User: The target is a PqqD family protein from Polynucleobacter, and the binder is a nanobody. How does the starting design sit on it?

Target sequence: MSNYYEINSPHVISESLGGETVIINLQTGTYHNLNGNSSRVWQALTRPVDLDTLVDAVRCAPPVQERPDLQRALAFFLESLLAQELVRIAIKPEQVESLDVIDLSSLELICESYTDMQDLLGLDPIHEVDPQAGWPNKIQTPPA

Starting design: EVQLVESGGGLVQPGGSLTLSCAASGFTFSPLVMAWYRQAPGKKRELVAGILDSGVTTYMDSVKGRFTISRDNAKNSVYLQMNSLRAEDTAVYYCAAFVIAEGRNYLYWGQGTLVTVSS

This is the structural model for those sequences.
């Protein structure tokens, strides 16, 4: 039995711009950035999809990638997204739908993750602490 | 200084409506995400709805179709239209803003506004 993966709505909100994707996990307070290849795979996860369906949909630029290499790269990427709660295991759909072709320039699937504010999302309202000044009663103004 | 100020809370009967507003000031650029969270007595704070500066939205399932989040990027304001209110919607509602600047995340919270749904 293969796992089906989908974006972890409603806790995850994302937007793709300029071929990259910004993701905010509103449950964990984490921020993530996907490179162009990862962003294209991410867009396929708006519906439940399994690894084989993803592998079947991918066309990678030369040199030609062997199916086991493609499968390993996609599986590793999916597991990293699952570990960060960006995707979840979905109920197998009654009808497995084919995907549009996913054109990749390489098998480099990158998700950069930032967790600097994670500790603040689980607390009662408190003043944000400036690491440099340590002042407890004002929200820090972002740099211009 | 950055501030988030919520308003619009109050007492309302089941089936009623309220509009919550959150005015954000002191930002030099628009927050990437604005969101509403709520915390009922004895429960953890939970997401209600979020909205990107582009207008892309997310809602918890229990409020879909009843609540609508919107934002005015020029004013850095976010709104929550709450319709068909139920007793389980009783909570303190908090506005939050997520700002990404120069490789850092900034999360700002308002002080909250109480919504009570009771006959």
């Amino acid at each position: 039995m293969s796992n089906y993966y989908e974006i972890n709505s409603p806790h995850v909100i994302s937007e793709s711009l300029g071929g990259e994707t910004v993701i905010i996990n509103l449950q964990t307070g984490t921020y993530h950035n996907l490179n162009g290849n990862s962003s294209r795979v991410w867009q396929a996860l708006t519906r439940p999809v399994d690894l084989d369906t993803l592998v079947d949909a991918v066309r990678c630029a030369p040199p030609v990638q062997e199916r086991p290499d493609l499968q390993r790269a996609l599986a590793f990427f999916l597991e990293s997204l699952l570990a960060q709660e960006l995707v979840r295991i979905a109920i197998k759909p009654e009808q497995v739908e084919s995907l549009d072709v996913i054109d990749l320039s390489s098998l480099e699937l990158i998700c950069e993750s930032y967790t600097d504010m994670q500790d603040l999302l689980g607390l009662d309202p408190i003043h944000e602490v400036d690491p440099q000044a340590g002042w407890p009663n004002k929200i820090q103004t972002p740099p211009a | 200084e950055v501030q988030l100020v919520e308003s619009g809370g109050g007492l309302v009967q089941p089936g009623g409506s309220l509009t919550l507003s959150c005015a954000a000031s002191g930002f030099t650029f628009s927050p990437l995400v604005m969101a509403w969270y709520r915390q009922a007595p004895g429960k953890k704070r939970e997401l209600v709805a979020g909205i990107l500066d582009s207008g892309v939205t997310t809602y918890m399932d229990s409020v879909k179709g009843r609540f609508t989040i919107s934002r005015d990027n020029a004013k850095n304001s976010v709104y929550l239209q709450m319709n068909s209110l139920r007793a389980e919607d009783t909570a303190v509602y908090y506005c939050a803003a997520f700002v990404i600047a120069e490789g850092r995340n900034y999360l700002y919270w308002g002080q909250g506004t109480l919504v009570t749904v009771s006959s």

Reply: Every structure and binding outcome discussed here is computed, not measured. Residues are numbered sequentially along each chain, without an antibody numbering scheme.

The binder's CDR1 rests L32 and V33 against target I24. In CDR2, L52, V56 and T58 gather around target I13. T58 also hydrogen-bonds to the target's P10 backbone, and S54 to target E15, which lies near the binder's like-charged D53. Framework residues Y37 and L47 meet target L26, while CDR3 reaches target Y31, M117, L121 and the C-terminal tail.

User: What does V56I do in the binder's CDR2?

Reply: It is predicted to improve binding. Valine contacts target I13, while isoleucine, one carbon larger, also reaches E15. The binder repositions and its Y108 leaves target I139, but fuller coverage of the I13 strand plausibly outweighs that. This design becomes the current lead.

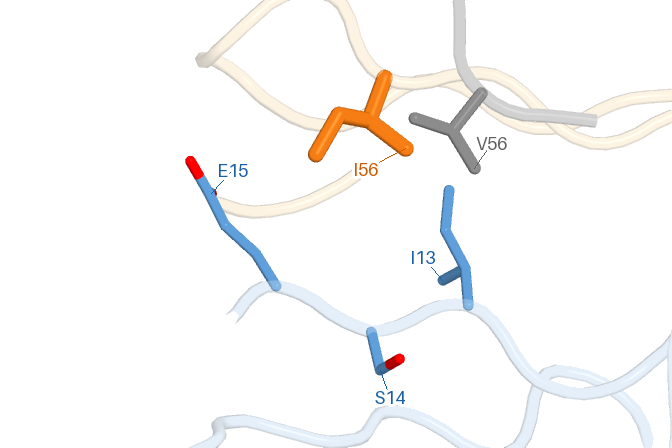
V56I is shown with the old side chain in gray, the new one in orange, and target I13, S14 and E15 in blue. Throughout, dashed lines are the polar contacts of just the one model drawn; some don't hold up in repeat predictions, and the text doesn't count them.

User: And T58Y, on that lead?

Reply: Predicted affinity is far lower. Threonine lies against target I13 and bonds to the P10 backbone. With tyrosine, the binder cannot be placed reliably, so crowding by the ring is only a possible explanation.

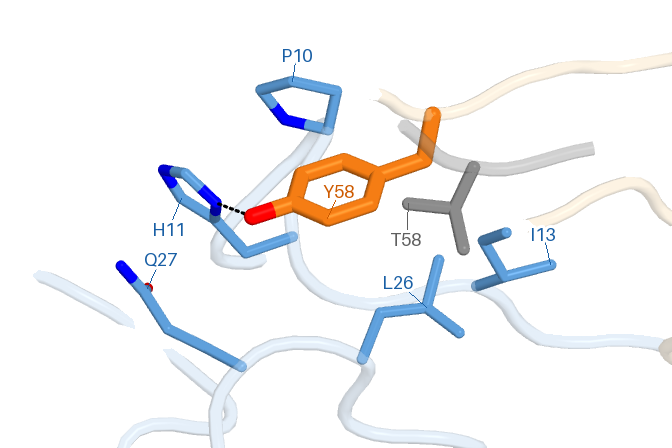
T58Y is shown with target P10, H11, I13 and L26.

User: How does S54N fare?

Reply: This design is predicted to bind far worse. Serine hydrogen-bonds to target E15, and the longer amide may fit that spot poorly, though there is no dependable model of its contacts.

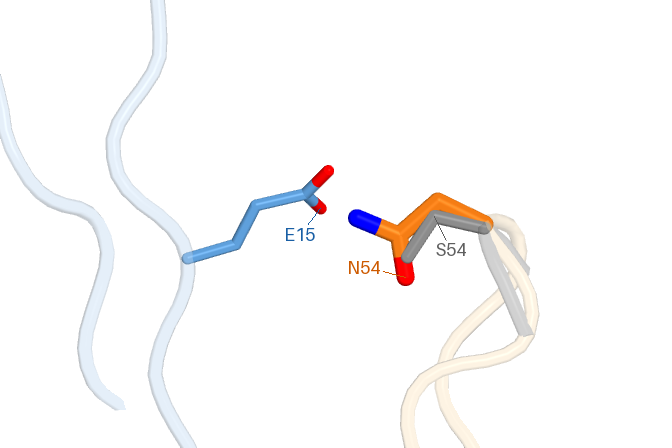
S54N is overlaid on the earlier design's pose beside target E15.

User: What about I51D, also in CDR2?

Reply: It underperforms the current lead in silico. Isoleucine only grazes target I13, and aspartate makes no consistent contact. The binder moves, bringing its L52 against target E15. These contacts explain little, but a charge replacing a hydrophobic side chain may unsettle the loop's support.

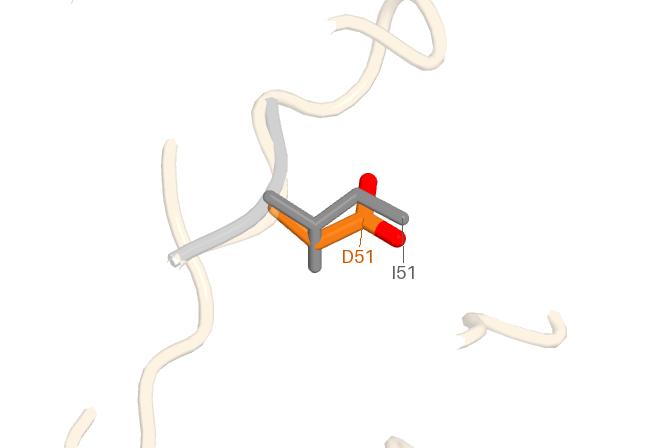
I51D is shown with the old binder overlaid on the new pose.

User: What happens with T58D?

Reply: It is a far poorer predicted binder, with no trustworthy placement. Aspartate is close to threonine in size, so bulk alone seems unlikely to explain this position. Threonine's hydroxyl and methyl probably suit the target's P10 backbone and I13 in a way a carboxylate cannot.

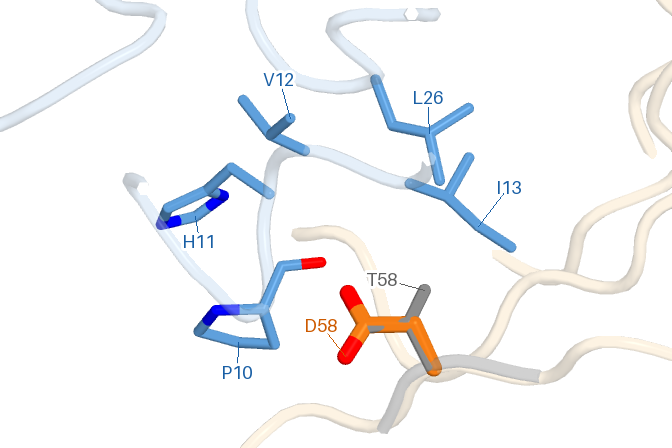
T58D is overlaid on the earlier design's pose near target P10, H11, V12 and I13.

User: And T58W?

Reply: This substitution is predicted to impair binding severely, again leaving the binding geometry unresolved. Like tyrosine and aspartate, tryptophan apparently cannot reproduce threonine's compact fit against target P10 and I13.

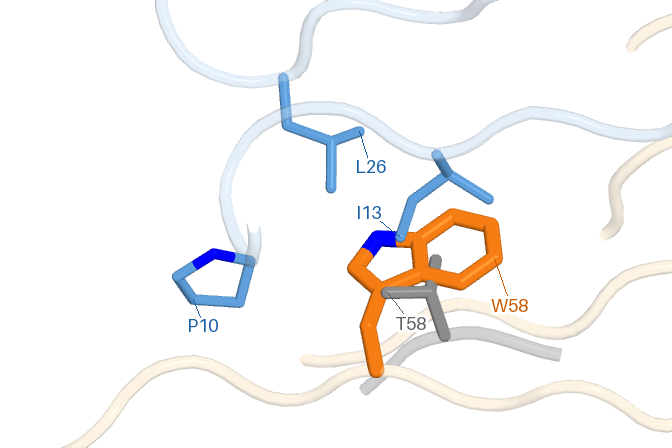
T58W is shown with target P10, I13 and L26.

User: In CDR3, what does L107Y do?

Reply: Predicted affinity is essentially unchanged. Leucine touches target L121, whereas tyrosine, in an altered pose, bonds to the target's G29 backbone and lies against G29, D116 and W135. Binder K44 and M60 gain contacts, while binder N105 loses target M117. The exchanges seem to cancel, and the current lead still carries only V56I.

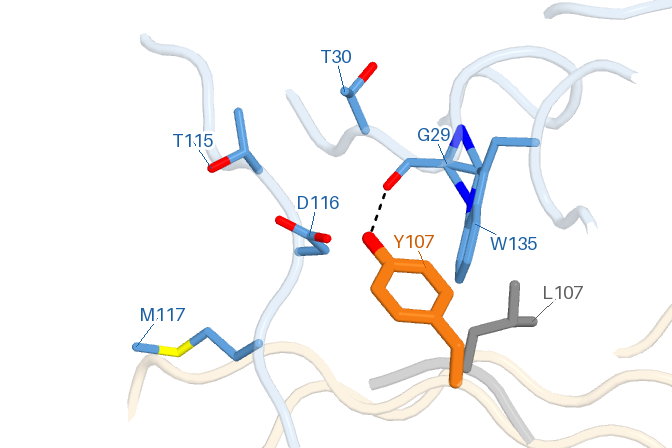
L107Y is shown near target G29, D116 and W135, with the old binder overlaid on the new pose.

User: How about L52F in CDR2?

Reply: It gives a better predicted binder. In the current lead, leucine contacts only target I13, but phenylalanine spans I13, S14 and E15, suggesting that a flat ring covers this strand well. As the binder resettles, its T58 and M60 lean on target P10, its N105 moves from target M117 to Y31, and its L32 leaves that tyrosine. The current lead is now L52F/V56I.

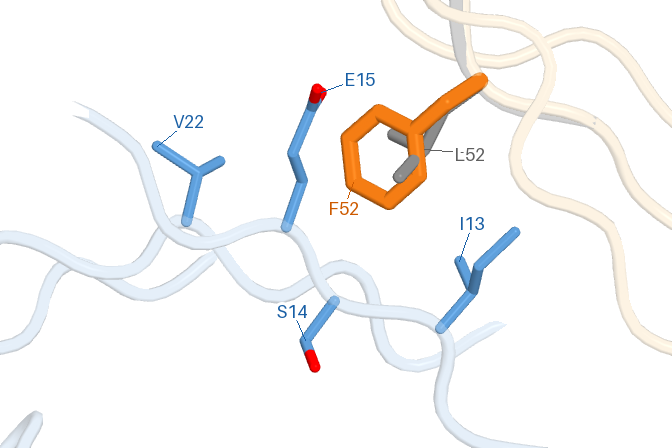
L52F is shown near target I13, S14, E15 and V22, with the old binder overlaid on the new pose.

User: What does L107E do on that background?

Reply: It is predicted to bind worse. Here leucine touches target L121, and its backbone bonds to target D116. Glutamate merely brushes target G29 and I139, and the displaced binder loses F98's contacts with target I24 and G29. Repulsion from the target's acidic D116 is a plausible cause.

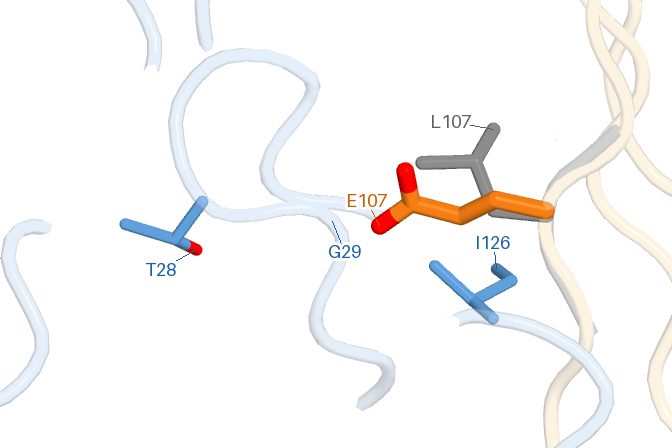
L107E is shown near target T28, G29 and I126, with the old binder overlaid on the new pose.

User: And L107R?

Reply: This design outperforms the current lead in silico. Arginine trades leucine's contacts for a salt bridge with target D116 and contact with G29. With the accompanying movement, binder L32 regains target Y31, and binder N105 bonds to the target's Y114 backbone and touches T115. Charge complementarity would explain the series, with arginine above neutral leucine and tyrosine, and glutamate below. L52F/V56I/L107R becomes the current lead.

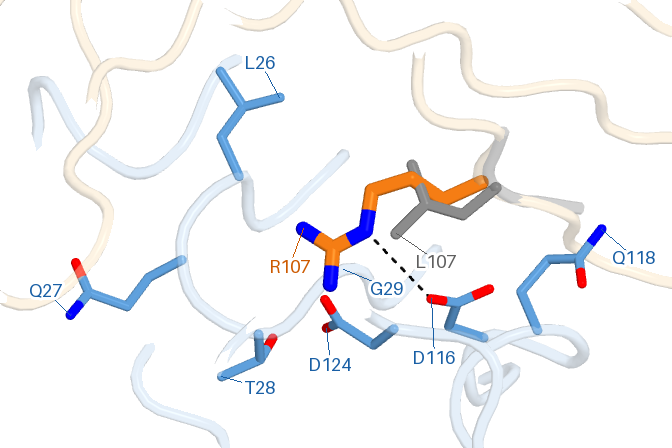
L107R is shown near target G29, D116 and D124, with the old binder overlaid on the new pose.

User: What comes of F52R?

Reply: Predicted affinity is much lower. Phenylalanine now covers target I13, S14, E15 and V22, while the arginine design has no reliable arrangement on the target. Although target E15 offers an opposite charge, this patch seems to need a nonpolar surface.

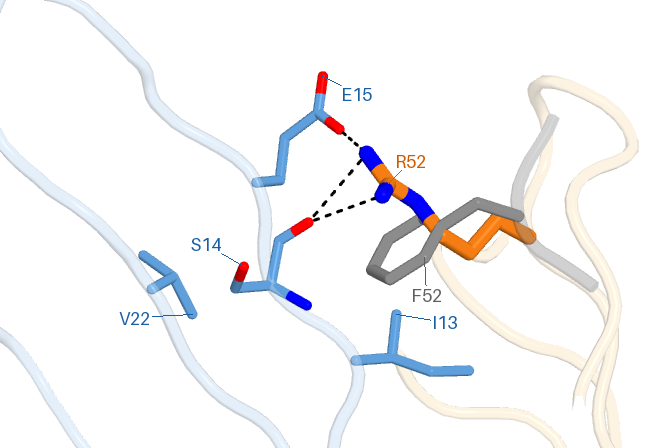
F52R is shown with target I13, S14, E15 and V22.

User: How does N105L in CDR3 compare?

Reply: It is a poorer predicted binder. Asparagine hydrogen-bonds to the target backbone at G29 and Y114, which leucine's side chain cannot do. Leucine keeps contact with target Y31 and D116 and the main-chain bond to M117, but the binder shifts and its L32, V33 and F52 lose some packing. The amide probably helps anchor the loop.

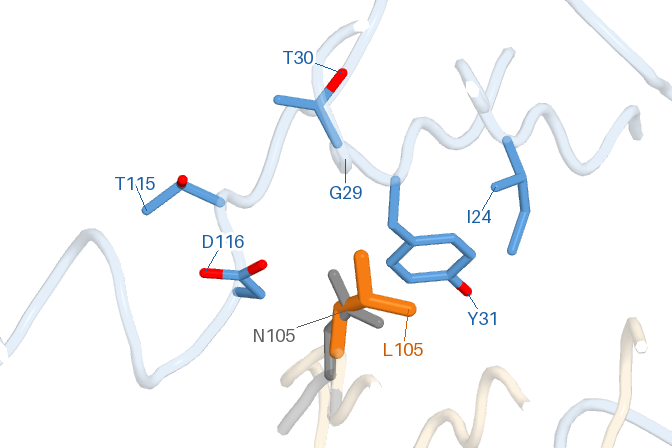
N105L is shown near target G29, T30, Y31 and D116, with the old binder overlaid on the new pose.

User: What about L32I in CDR1?

Reply: Predicted binding is about the same, and the current lead stays. Leucine rests against target I24 and Y31, while isoleucine only skims V22 and I24. That suggests close packing here contributes little.

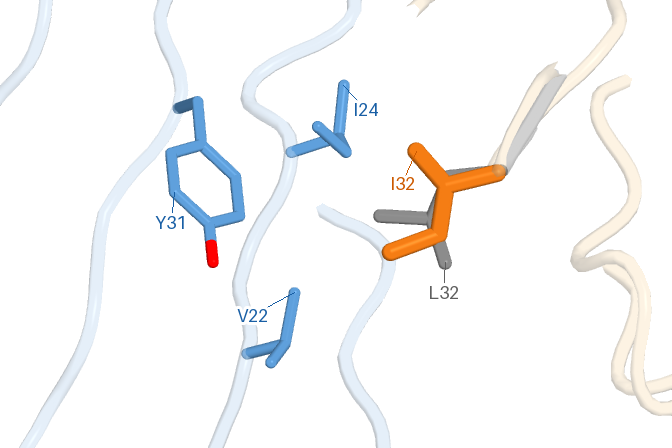
L32I is shown with target V22, I24 and Y31.

User: What does S54N do on the current lead?

Reply: It underperforms by a wide margin in silico, as it does on the earlier background. Asparagine keeps a hydrogen bond to target E15 and presses against it, but the binder moves. Its L32 loses target Y31, its F52 loses target V22, and its N105 loses the bond to target Y114. Accommodating the longer side chain seems to cost contacts elsewhere.

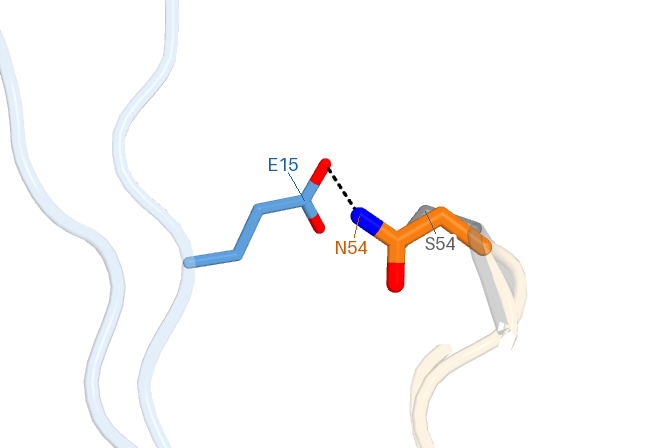
S54N is shown beside target E15.

User: And F52Y?

Reply: The design is predicted to bind far worse. The ring still covers target I13, S14 and E15, but a hydrogen bond to the V22 backbone replaces packing against that residue. Binder L32 parts from target Y31, and binder N105 from target Y114 and T115. Making room for the hydroxyl may pull the wider interface out of alignment.

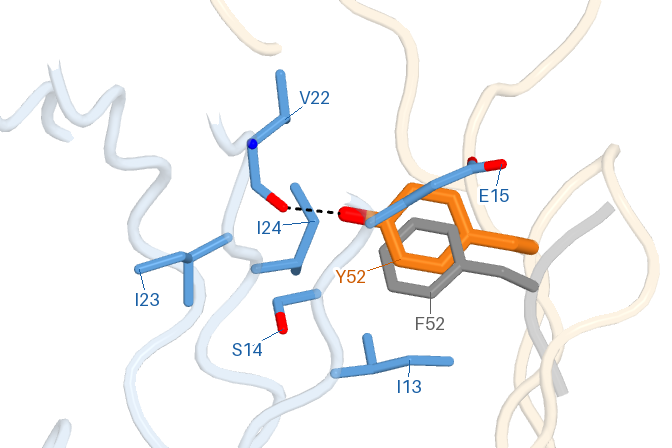
F52Y is shown with target I13, S14, E15 and V22.

User: What is the effect of V33M in CDR1?

Reply: It is predicted to impair binding greatly. Methionine keeps valine's contacts with target I13 and I24 and extends to L26. Binder L47 gains target H11, but binder F52 slides from target V22 to I24, and binder N105 loses target Y114 and T115. The longer chain may act as a wedge.

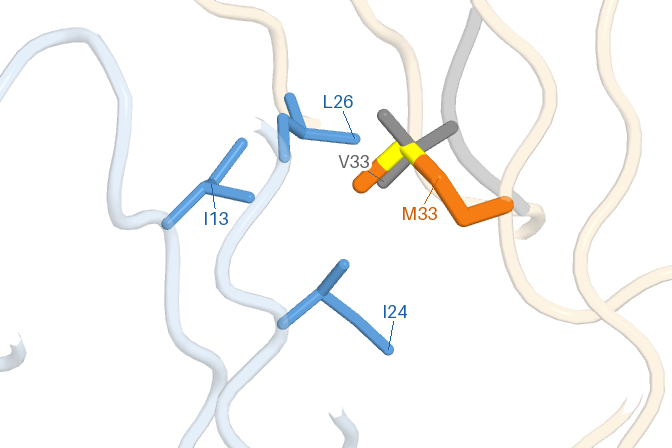
V33M is shown with target I13, I24 and L26.

User: How does G50Y in CDR2 fare?

Reply: Predicted affinity is far lower. Glycine scarcely reaches target I13 and L26, whereas tyrosine contacts both and bonds to the P10 backbone. The binder reorients, and although its V99 and I100 gain contacts, its L32 and V33 lose target I24, and L32 also loses target Y31. Glycine probably leaves room for the surfaces to seat together.

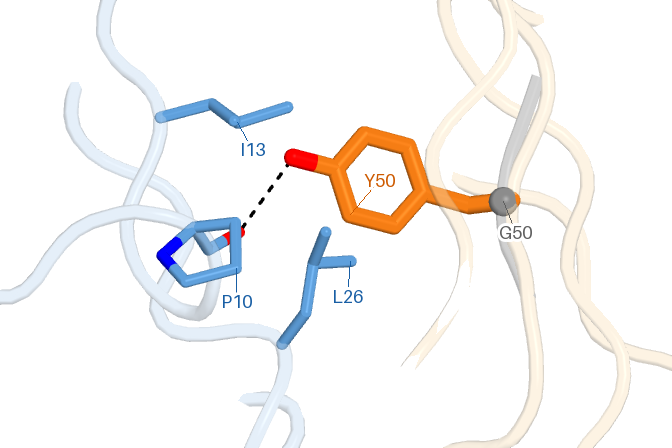
G50Y is shown near target P10, I13 and L26, with the old binder overlaid on the new pose.

User: Which design ranks highest overall?

Reply: L52F/V56I/L107R does. It is a far better predicted binder than the start, and its interface is modelled with confidence.

Final design: EVQLVESGGGLVQPGGSLTLSCAASGFTFSPLVMAWYRQAPGKKRELVAGIFDSGITTYMDSVKGRFTISRDNAKNSVYLQMNSLRAEDTAVYYCAAFVIAEGRNYRYWGQGTLVTVSS

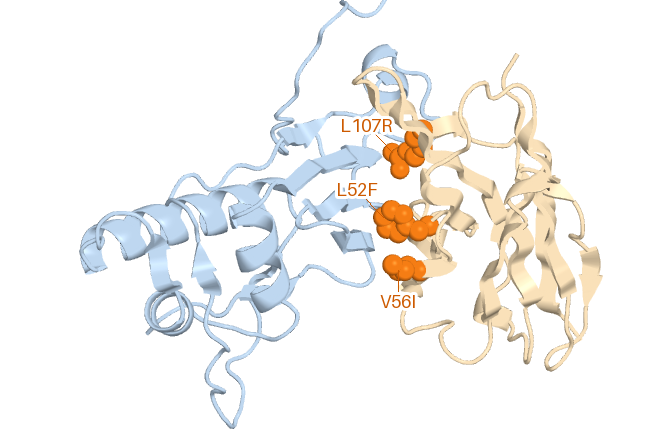
The whole final complex shows the target in pale blue, the binder in pale orange, and the L52F/V56I/L107R side chains as orange spheres.

User: What does this target want from a binder?

Reply: The predictions favor nonpolar cover over the target strands bearing I13, E15, V22 and I24, supplied by phenylalanine at binder position 52, isoleucine at 56 and a compact valine at 33. Binder Y37, L47 and F98 surround target L26, though no substitution tests them. Small polar side chains are favored at the binder's hydrogen-bonding positions: S54 for target E15, T58 for the target's P10 backbone, and N105 for its G29 and Y114 backbone. At binder position 107, arginine complements target D116, while position 32 tolerates leucine or isoleucine.

On the binder, the predictions disfavor acidic residues at 51, 58 and 107, added bulk at 33, 50, 54 and 58, arginine or tyrosine at 52, and leucine at 105. They favor side chains that fit the available space over those that gain a local contact while displacing the rest of the interface.